Designing a minibinder against a polyketide cyclase

The target is a polyketide cyclase from a BD1-7 clade bacterium.

Target sequence: MSFTIVHQTDLNCSAETLWNVLSDLEQYPQWNPFVEYCESTKKPGDPIKMKVRIFPMFAQPQTEVIKENEPLKKFSYCMKPLPLGLLSSYRYHQIDTLDDGTIHYTSSFELKGPFSHIVKALMGGLLKKGFTGMFEGATQRALNMAAK

Starting binder: MKKKKTKTAKIVIINKKGEVDEMSIPVKNEKEAKELYETIVSLAEKFKQEPKTVSLYFNGKPVAKITVTPKGKKVKLNKKEKKFLNFLFQNAAH

A model of the two together, with the target as the first chain:
């Protein structure tokens, strides 16, 4: 049982340009309407501490664990799973370099377990709006940086 | 006393388009199932989304059903609702 949100696009920028946007966590408040605060060493196994604007009325504190940090390729994290497989998450950004030096960017969020459908029913639209805003913010910032 | 089997709460949420989201989880008793249901109903009222029908089944038997209409944006969350969200997001507010 799962709930997944995926965005993807080709971008006319280098992998390094987008990677710098995604990995510079201190700058998230400048472009990211969804993750308003973000702090981590980015080392696999270390925490990533966020404030996430799922609900319009407040930013939800969220601490997850870094899974992958593969420079220019993949950045990911997940919640600590609830017991008995009740709920787990996997969030990743993936950058694939194309033959012409531009990139294909995939942004994915997945919830698994029985609670995933309750989360979908209660706040799925808010989550989709938030992840869309983050995706559009990151891509626009990367394109702006590449044009300079 | 008879050895009990796993007791199950099933919560079914249906939107206006007829799309179904459902969850079945083990619970200790019907009271726990109802408490979970009431929290989910209250959250459904407080989030600005579409109207939804929320049903509770305990061990396959219908227990409750309500159609909820979302309230305005500035509805405050109560302690149970905050605890439930913190549980889901693993933000242990201890």

Every structure and binding effect described here is a computed prediction, not a measurement.

Q: The first round applies M23K and F47L to the starting binder. What happens?

A: The variant is expected to be a much weaker binder than its parent, the best design so far, and cannot be placed reliably on the target. In the parent, strand residue M23 lies against target P114, F115 and I118, while F47, in the first helix, meets target F55, L122 and M123. A charged lysine probably suits its nonpolar patch poorly, though either edit could be responsible.

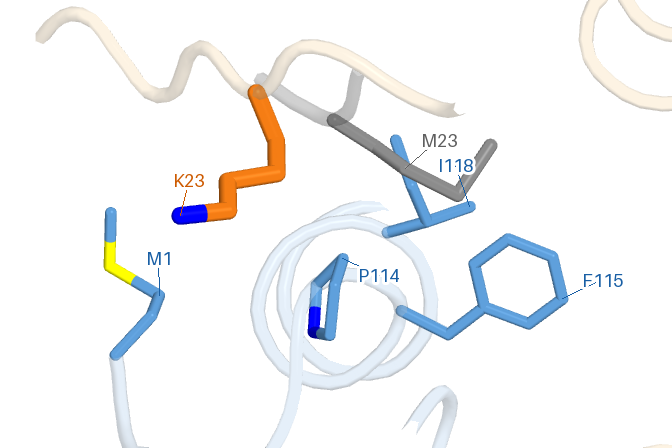
M23K near target M1, P114, F115 and I118, with the old side chain gray, the new one orange and target residues blue. Throughout, dashed lines are the polar contacts of just the one model drawn; only those that persist from model to model count as bonds in the text.

Q: What do S24T and V41A do?

A: They are expected to enhance affinity, and this variant becomes the parent. Strand position 24 only grazes target P114 as either residue, helix position 41 has no lasting target contact, and binder L85 loses its contact with target F55. These contacts do not explain the gain. Threonine favors strands and alanine favors helices, so the binder's own fold may benefit.

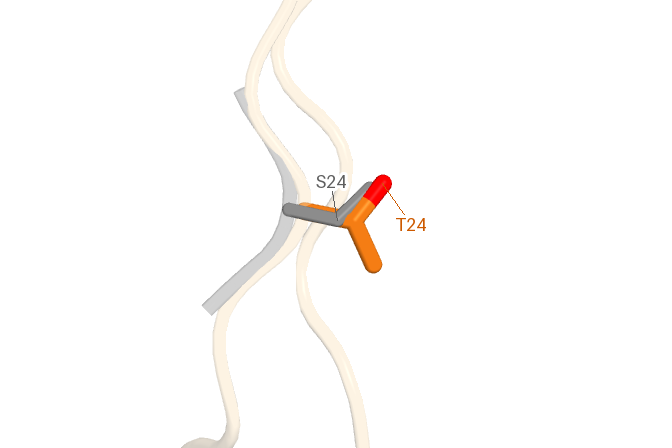
S24T, with no target residue close enough to be drawn.

Q: How does I40V with K74E compare?

A: A weaker binder is expected, so the parent stays. In the first helix, V40 keeps isoleucine's contact with target I118 and adds L122. In a loop, E74 rests against target M57, which lysine only brushed. The added contacts leave the loss unexplained.

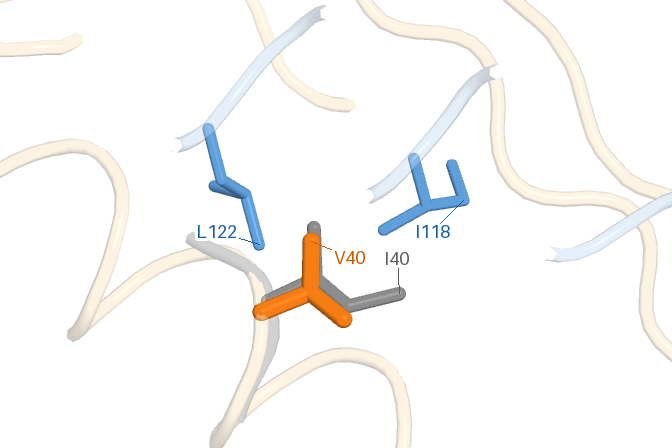
I40V beside target I118 and L122.

Q: What follows from I13W and Q90L?

A: The pair is expected to reduce affinity sharply, and no dependable complex emerges. In the parent, strand residue I13 sits on target A121, and loop residue Q90 on target L82. Tryptophan may be too bulky for that close fit, and leucine gives up glutamine's polar end, but the two effects cannot be separated.

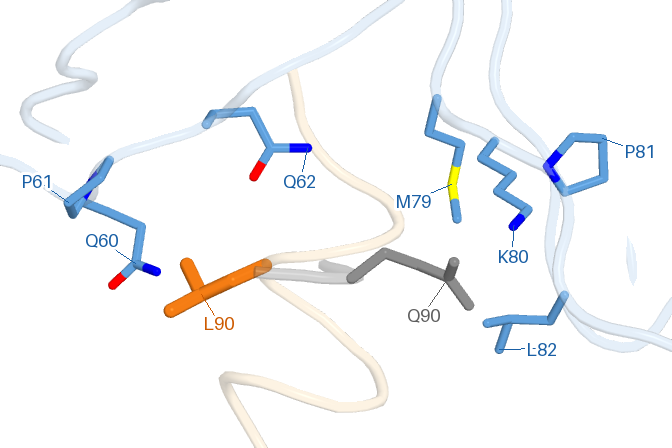
Q90L, with the variant laid onto the earlier design's pose, near target Q60, Q62, M79 and L82.

Q: What about the strand edits I11V and E22N?

A: This variant is expected to be a weaker binder and is set aside. V11 still meets target I118, as isoleucine did. N22 retains glutamate's faint contacts with target P114 and H117, but not with M1. A smaller side chain may cover I118 less well, although the contacts change too little to say.

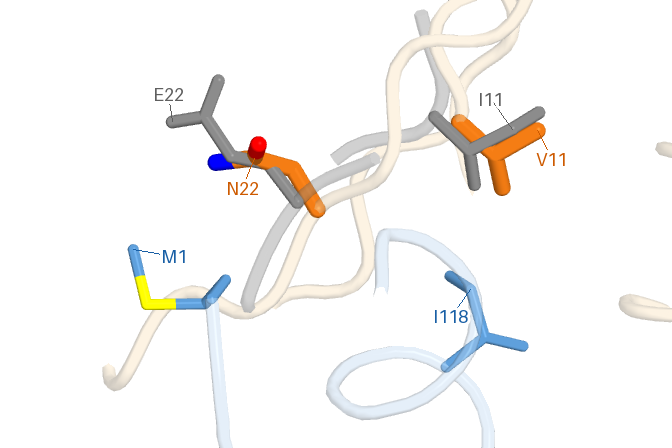
E22N and I11V with target M1 and I118.

Q: How do A44G and F47Y fare in the first helix?

A: They are expected to reduce affinity greatly. Position 44 skims target L122 before and after. Y47 keeps phenylalanine's contacts with target F55, L122 and M123, and also reaches L126. Glycine may destabilize the helix, or the tyrosine hydroxyl may sit badly among nonpolar neighbors.

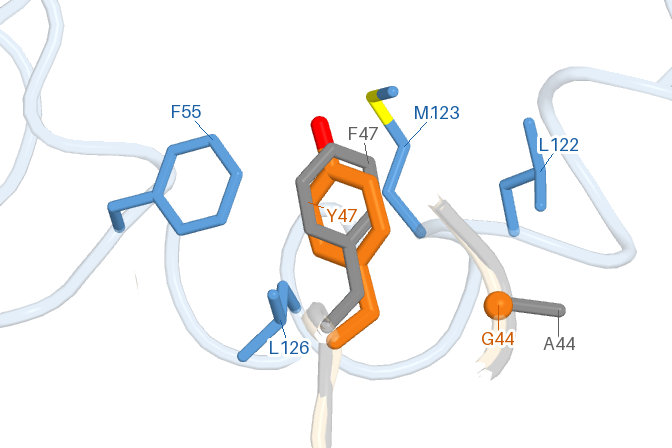
F47Y and A44G with target F55, L122, M123 and L126.

Q: What is the effect of L43M and F84L?

A: Expected affinity is about unchanged, and the parent is kept. M43 lies against target L122 as leucine did, while L84, in the second helix, only brushes the target F115 that phenylalanine pressed against. Elsewhere, binder I40 gains target L122, and binder Q49 gains target M123 and a hydrogen bond to the G125 backbone. These gains may offset the looser fit at F115.

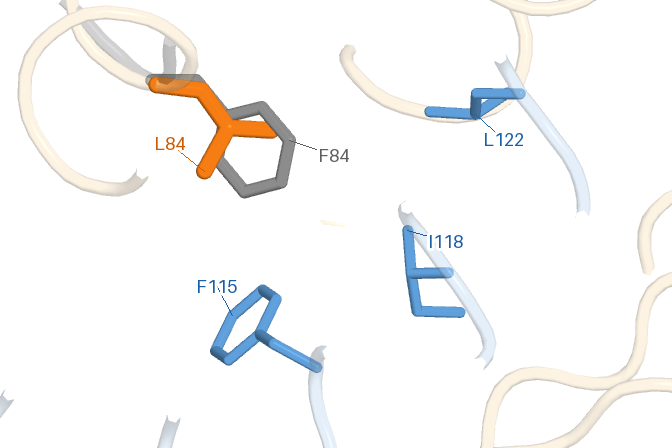
F84L near target F115, I118 and L122.

Q: What comes of F47E and K52E?

A: A far weaker binder is expected, with no trustworthy placement on the target. F47E puts a negative charge where the ring met target F55, L122 and M123, and burying it would probably be costly. K52E reverses the charge of a strand residue that hydrogen-bonded to the target's A121 backbone, which may also contribute.

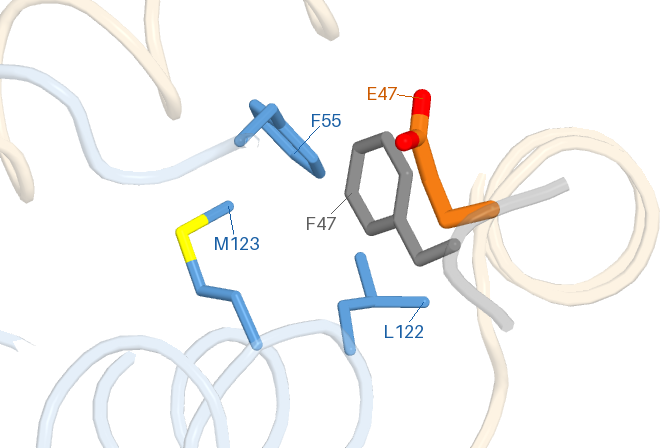
F47E with target F55, L122 and M123.

Q: How does the binder respond to D21N and L88A?

A: The edits are expected to reduce affinity by a wide margin. Strand residue D21 made a salt bridge with target K120 and a hydrogen bond to H117, whereas neutral N21 keeps only the contact with A121. In the second helix, L88 rested on target L87 and F115, and alanine holds neither. Binder I13 gains target I118, but this apparently cannot make up for the combined polar and hydrophobic losses.

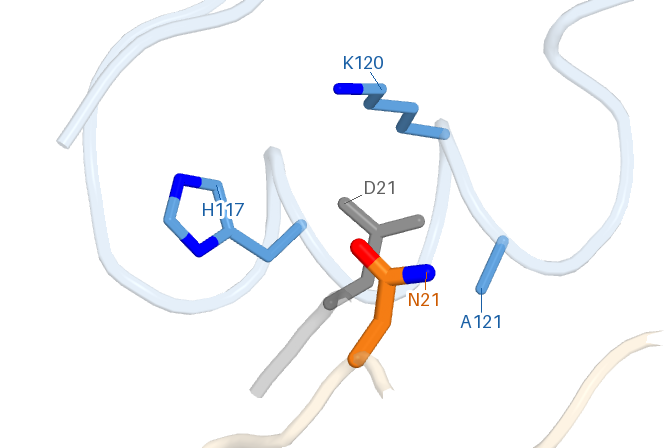
D21N with target H117, K120 and A121.

Q: What do the loop edits P51N and K73H bring?

A: The variant is expected to be a stronger binder and becomes the parent. P51 had no lasting target contact, but N51 hydrogen-bonds to the target's A121 backbone. Position 73 makes no steady contact as either residue. Binder I40 and Q49 gain the same contacts seen with L43M and F84L, where expected affinity hardly moved. That makes the new hydrogen bond a plausible cause, though N51 is never tested alone.

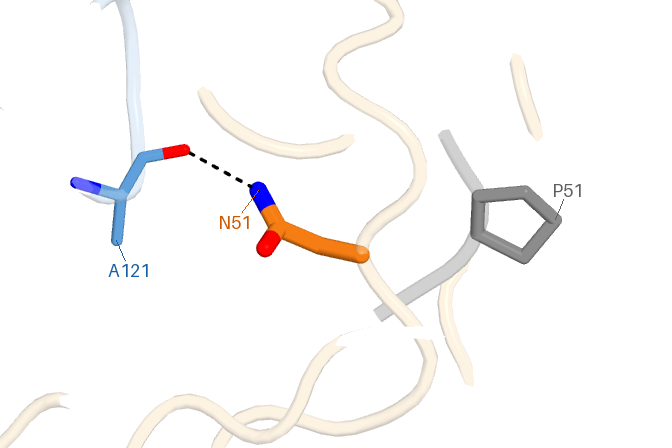
P51N beside target A121.

Q: What happens with F89R and Q90N?

A: Expected affinity is greatly reduced, and the binder has no reliable position. In the parent, F89 ends the second helix against target I54, Q60, Q62 and M123, and its backbone hydrogen-bonds to Q62. Charged, flexible arginine is probably a poor substitute for that ring. The shorter N90 may also fall short of target L82, which glutamine reached.

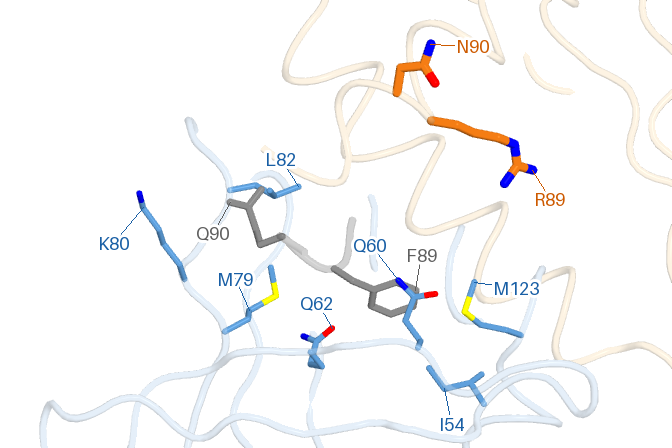
F89R and Q90N, with the variant laid onto the earlier design's pose, near target I54, Q60, Q62, L82 and M123.

Q: How do the loop edits K74G and L77F turn out?

A: The variant is expected to bind about as well as the parent, which stays. Position 74 has no steady target contact before or after. L77 only grazed target F58, while F77 settles against both F55 and F58. This extra aromatic contact brings no net predicted gain alongside the glycine.

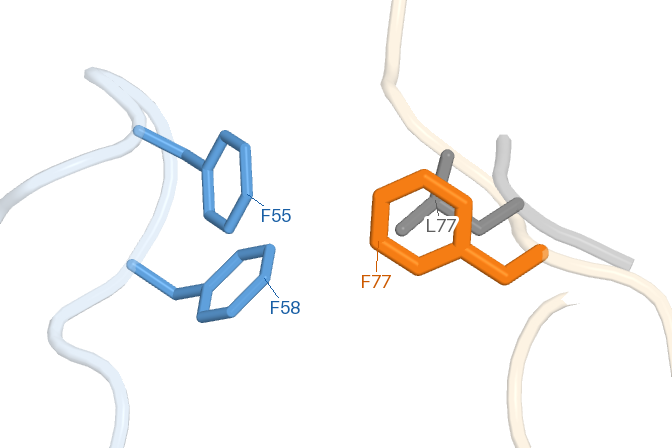
L77F with target F55 and F58.

Q: What results from I11L and N86S?

A: A much weaker binder is expected. L11 only skims target I118, where isoleucine sat firmly, and S86, in the second helix, loses asparagine's faint contact with target Q60. Binder Q49 also loses target M123 and its hydrogen bonds to the G125 and L126 backbones. Together with the valine variant, this suggests that isoleucine's shape suits position 11, though each replacement came with another edit.

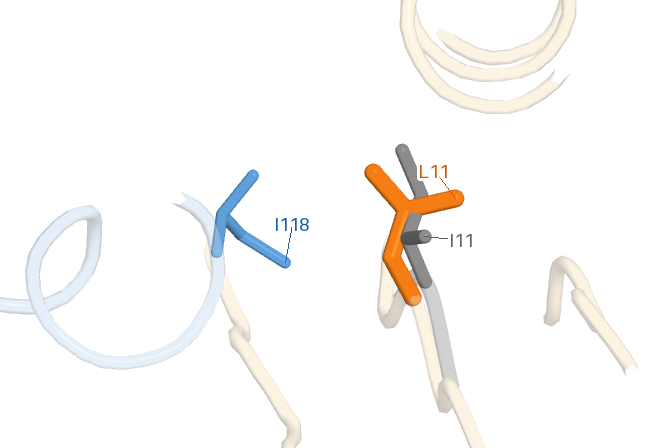
I11L beside target I118.

Q: How do L43H and N51L compare with the parent?

A: They are expected to reduce affinity severely, and no convincing complex is predicted. L43H brings a polar ring to the spot where leucine met target L122. N51L removes the amide of the residue that hydrogen-bonded to the target's A121 backbone. Either mismatch could account for the drop.

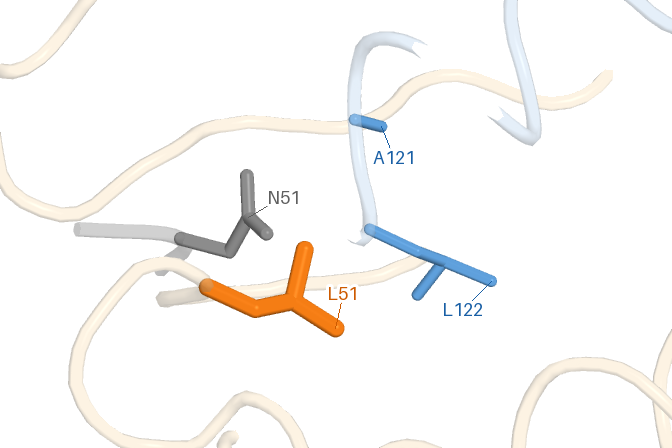
N51L near target A121 and L122.

Q: What do I13V and L43I do?

A: The variant is expected to be a far weaker binder. V13 still meets target A121 and I43 still meets L122, though binder Q49 loses its hydrogen bond to the target's L126 backbone. So small a change in contacts hardly explains the drop. Isoleucine branches next to the backbone and may suit helix position 43 less well than leucine or methionine, while valine may underfill position 13.

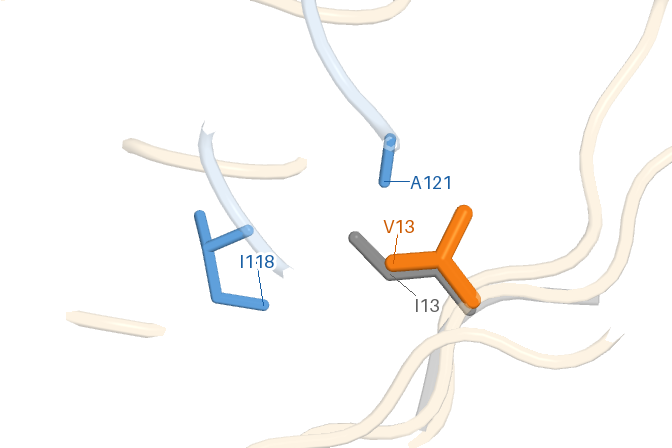
I13V near target I118 and A121.

Q: What is the outcome of F47M and N86Y?

A: Little change in affinity is expected, and the parent remains. M47 preserves the ring's contacts with target F55 and L122, suggesting that a flexible nonpolar side chain can serve here. Y86 loses the faint contact with target Q60, so that contact seems dispensable. Binder F89 trades its packing against target Q62 for V119, Q90 leaves target L82, and Q49 loses its bond to the target's L126 backbone.

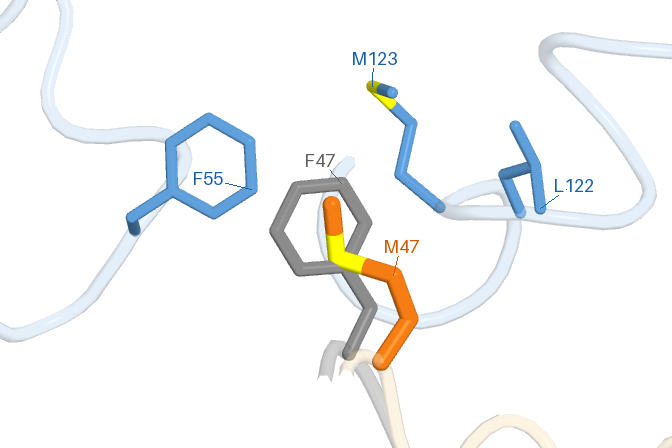
F47M with target F55, L122 and M123.

Q: How do F47P and V75T fare?

A: A much weaker binder is expected, with no dependable placement. Proline removes the ring that met target F55 and L122, and it probably distorts the first helix. Loop residue V75 only brushed target M57, so F47P is the likelier cause, though it is not isolated.

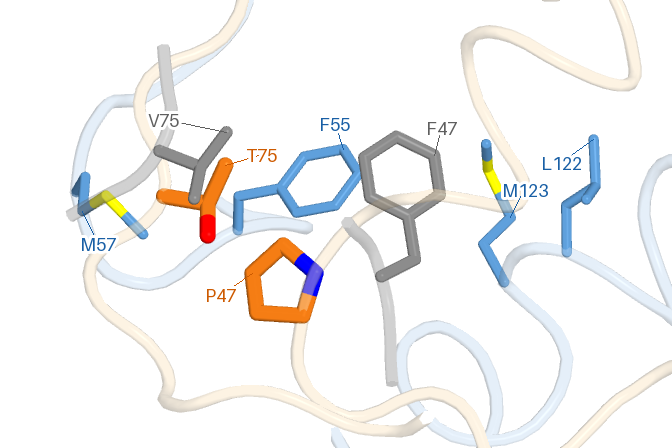
F47P and V75T with target F55, M57, L122 and M123.

The best design carries S24T, V41A, P51N and K73H. It is expected to be a much stronger binder than the starting design, and its interface is predicted with confidence.

Final binder: MKKKKTKTAKIVIINKKGEVDEMTIPVKNEKEAKELYETIASLAEKFKQENKTVSLYFNGKPVAKITVTPKGHKVKLNKKEKKFLNFLFQNAAH

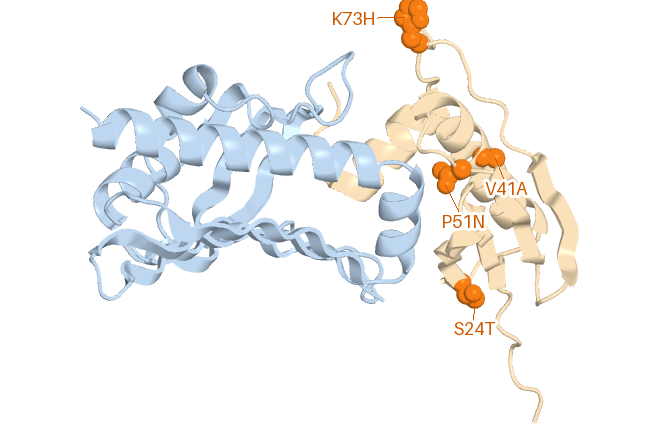
The final complex, with the target pale blue, the binder pale orange and side chains that differ from the start as orange spheres.

The predictions favor a close nonpolar fit along the target's helical surface at P114, F115, I118, A121 and L122. Binder I11, I13, M23, I25, I40 and L43 supply it, while F84, F87 and L88 gather around target F115. Binder F47 covers target F55 and L122, and F89 lies against target I54, Q60, Q62 and M123. Isoleucine is favored at 11 and 13, leucine or methionine at 43, and phenylalanine or methionine at 47.

Around this core, the predictions favor an acidic binder residue at 21 facing target H117 and K120, and amides at 49 and 51 that can hydrogen-bond to the target backbone at G125, L126 and A121. Keeping glutamine at 90 is also favored.

They disfavor charged or polar groups at the binder's nonpolar contact positions, glycine or proline in its first helix, and shrinking L88. Even conservative swaps deserve caution, and extra contacts need not raise predicted affinity. Because every edit comes paired with another, the preference at any single position remains an inference.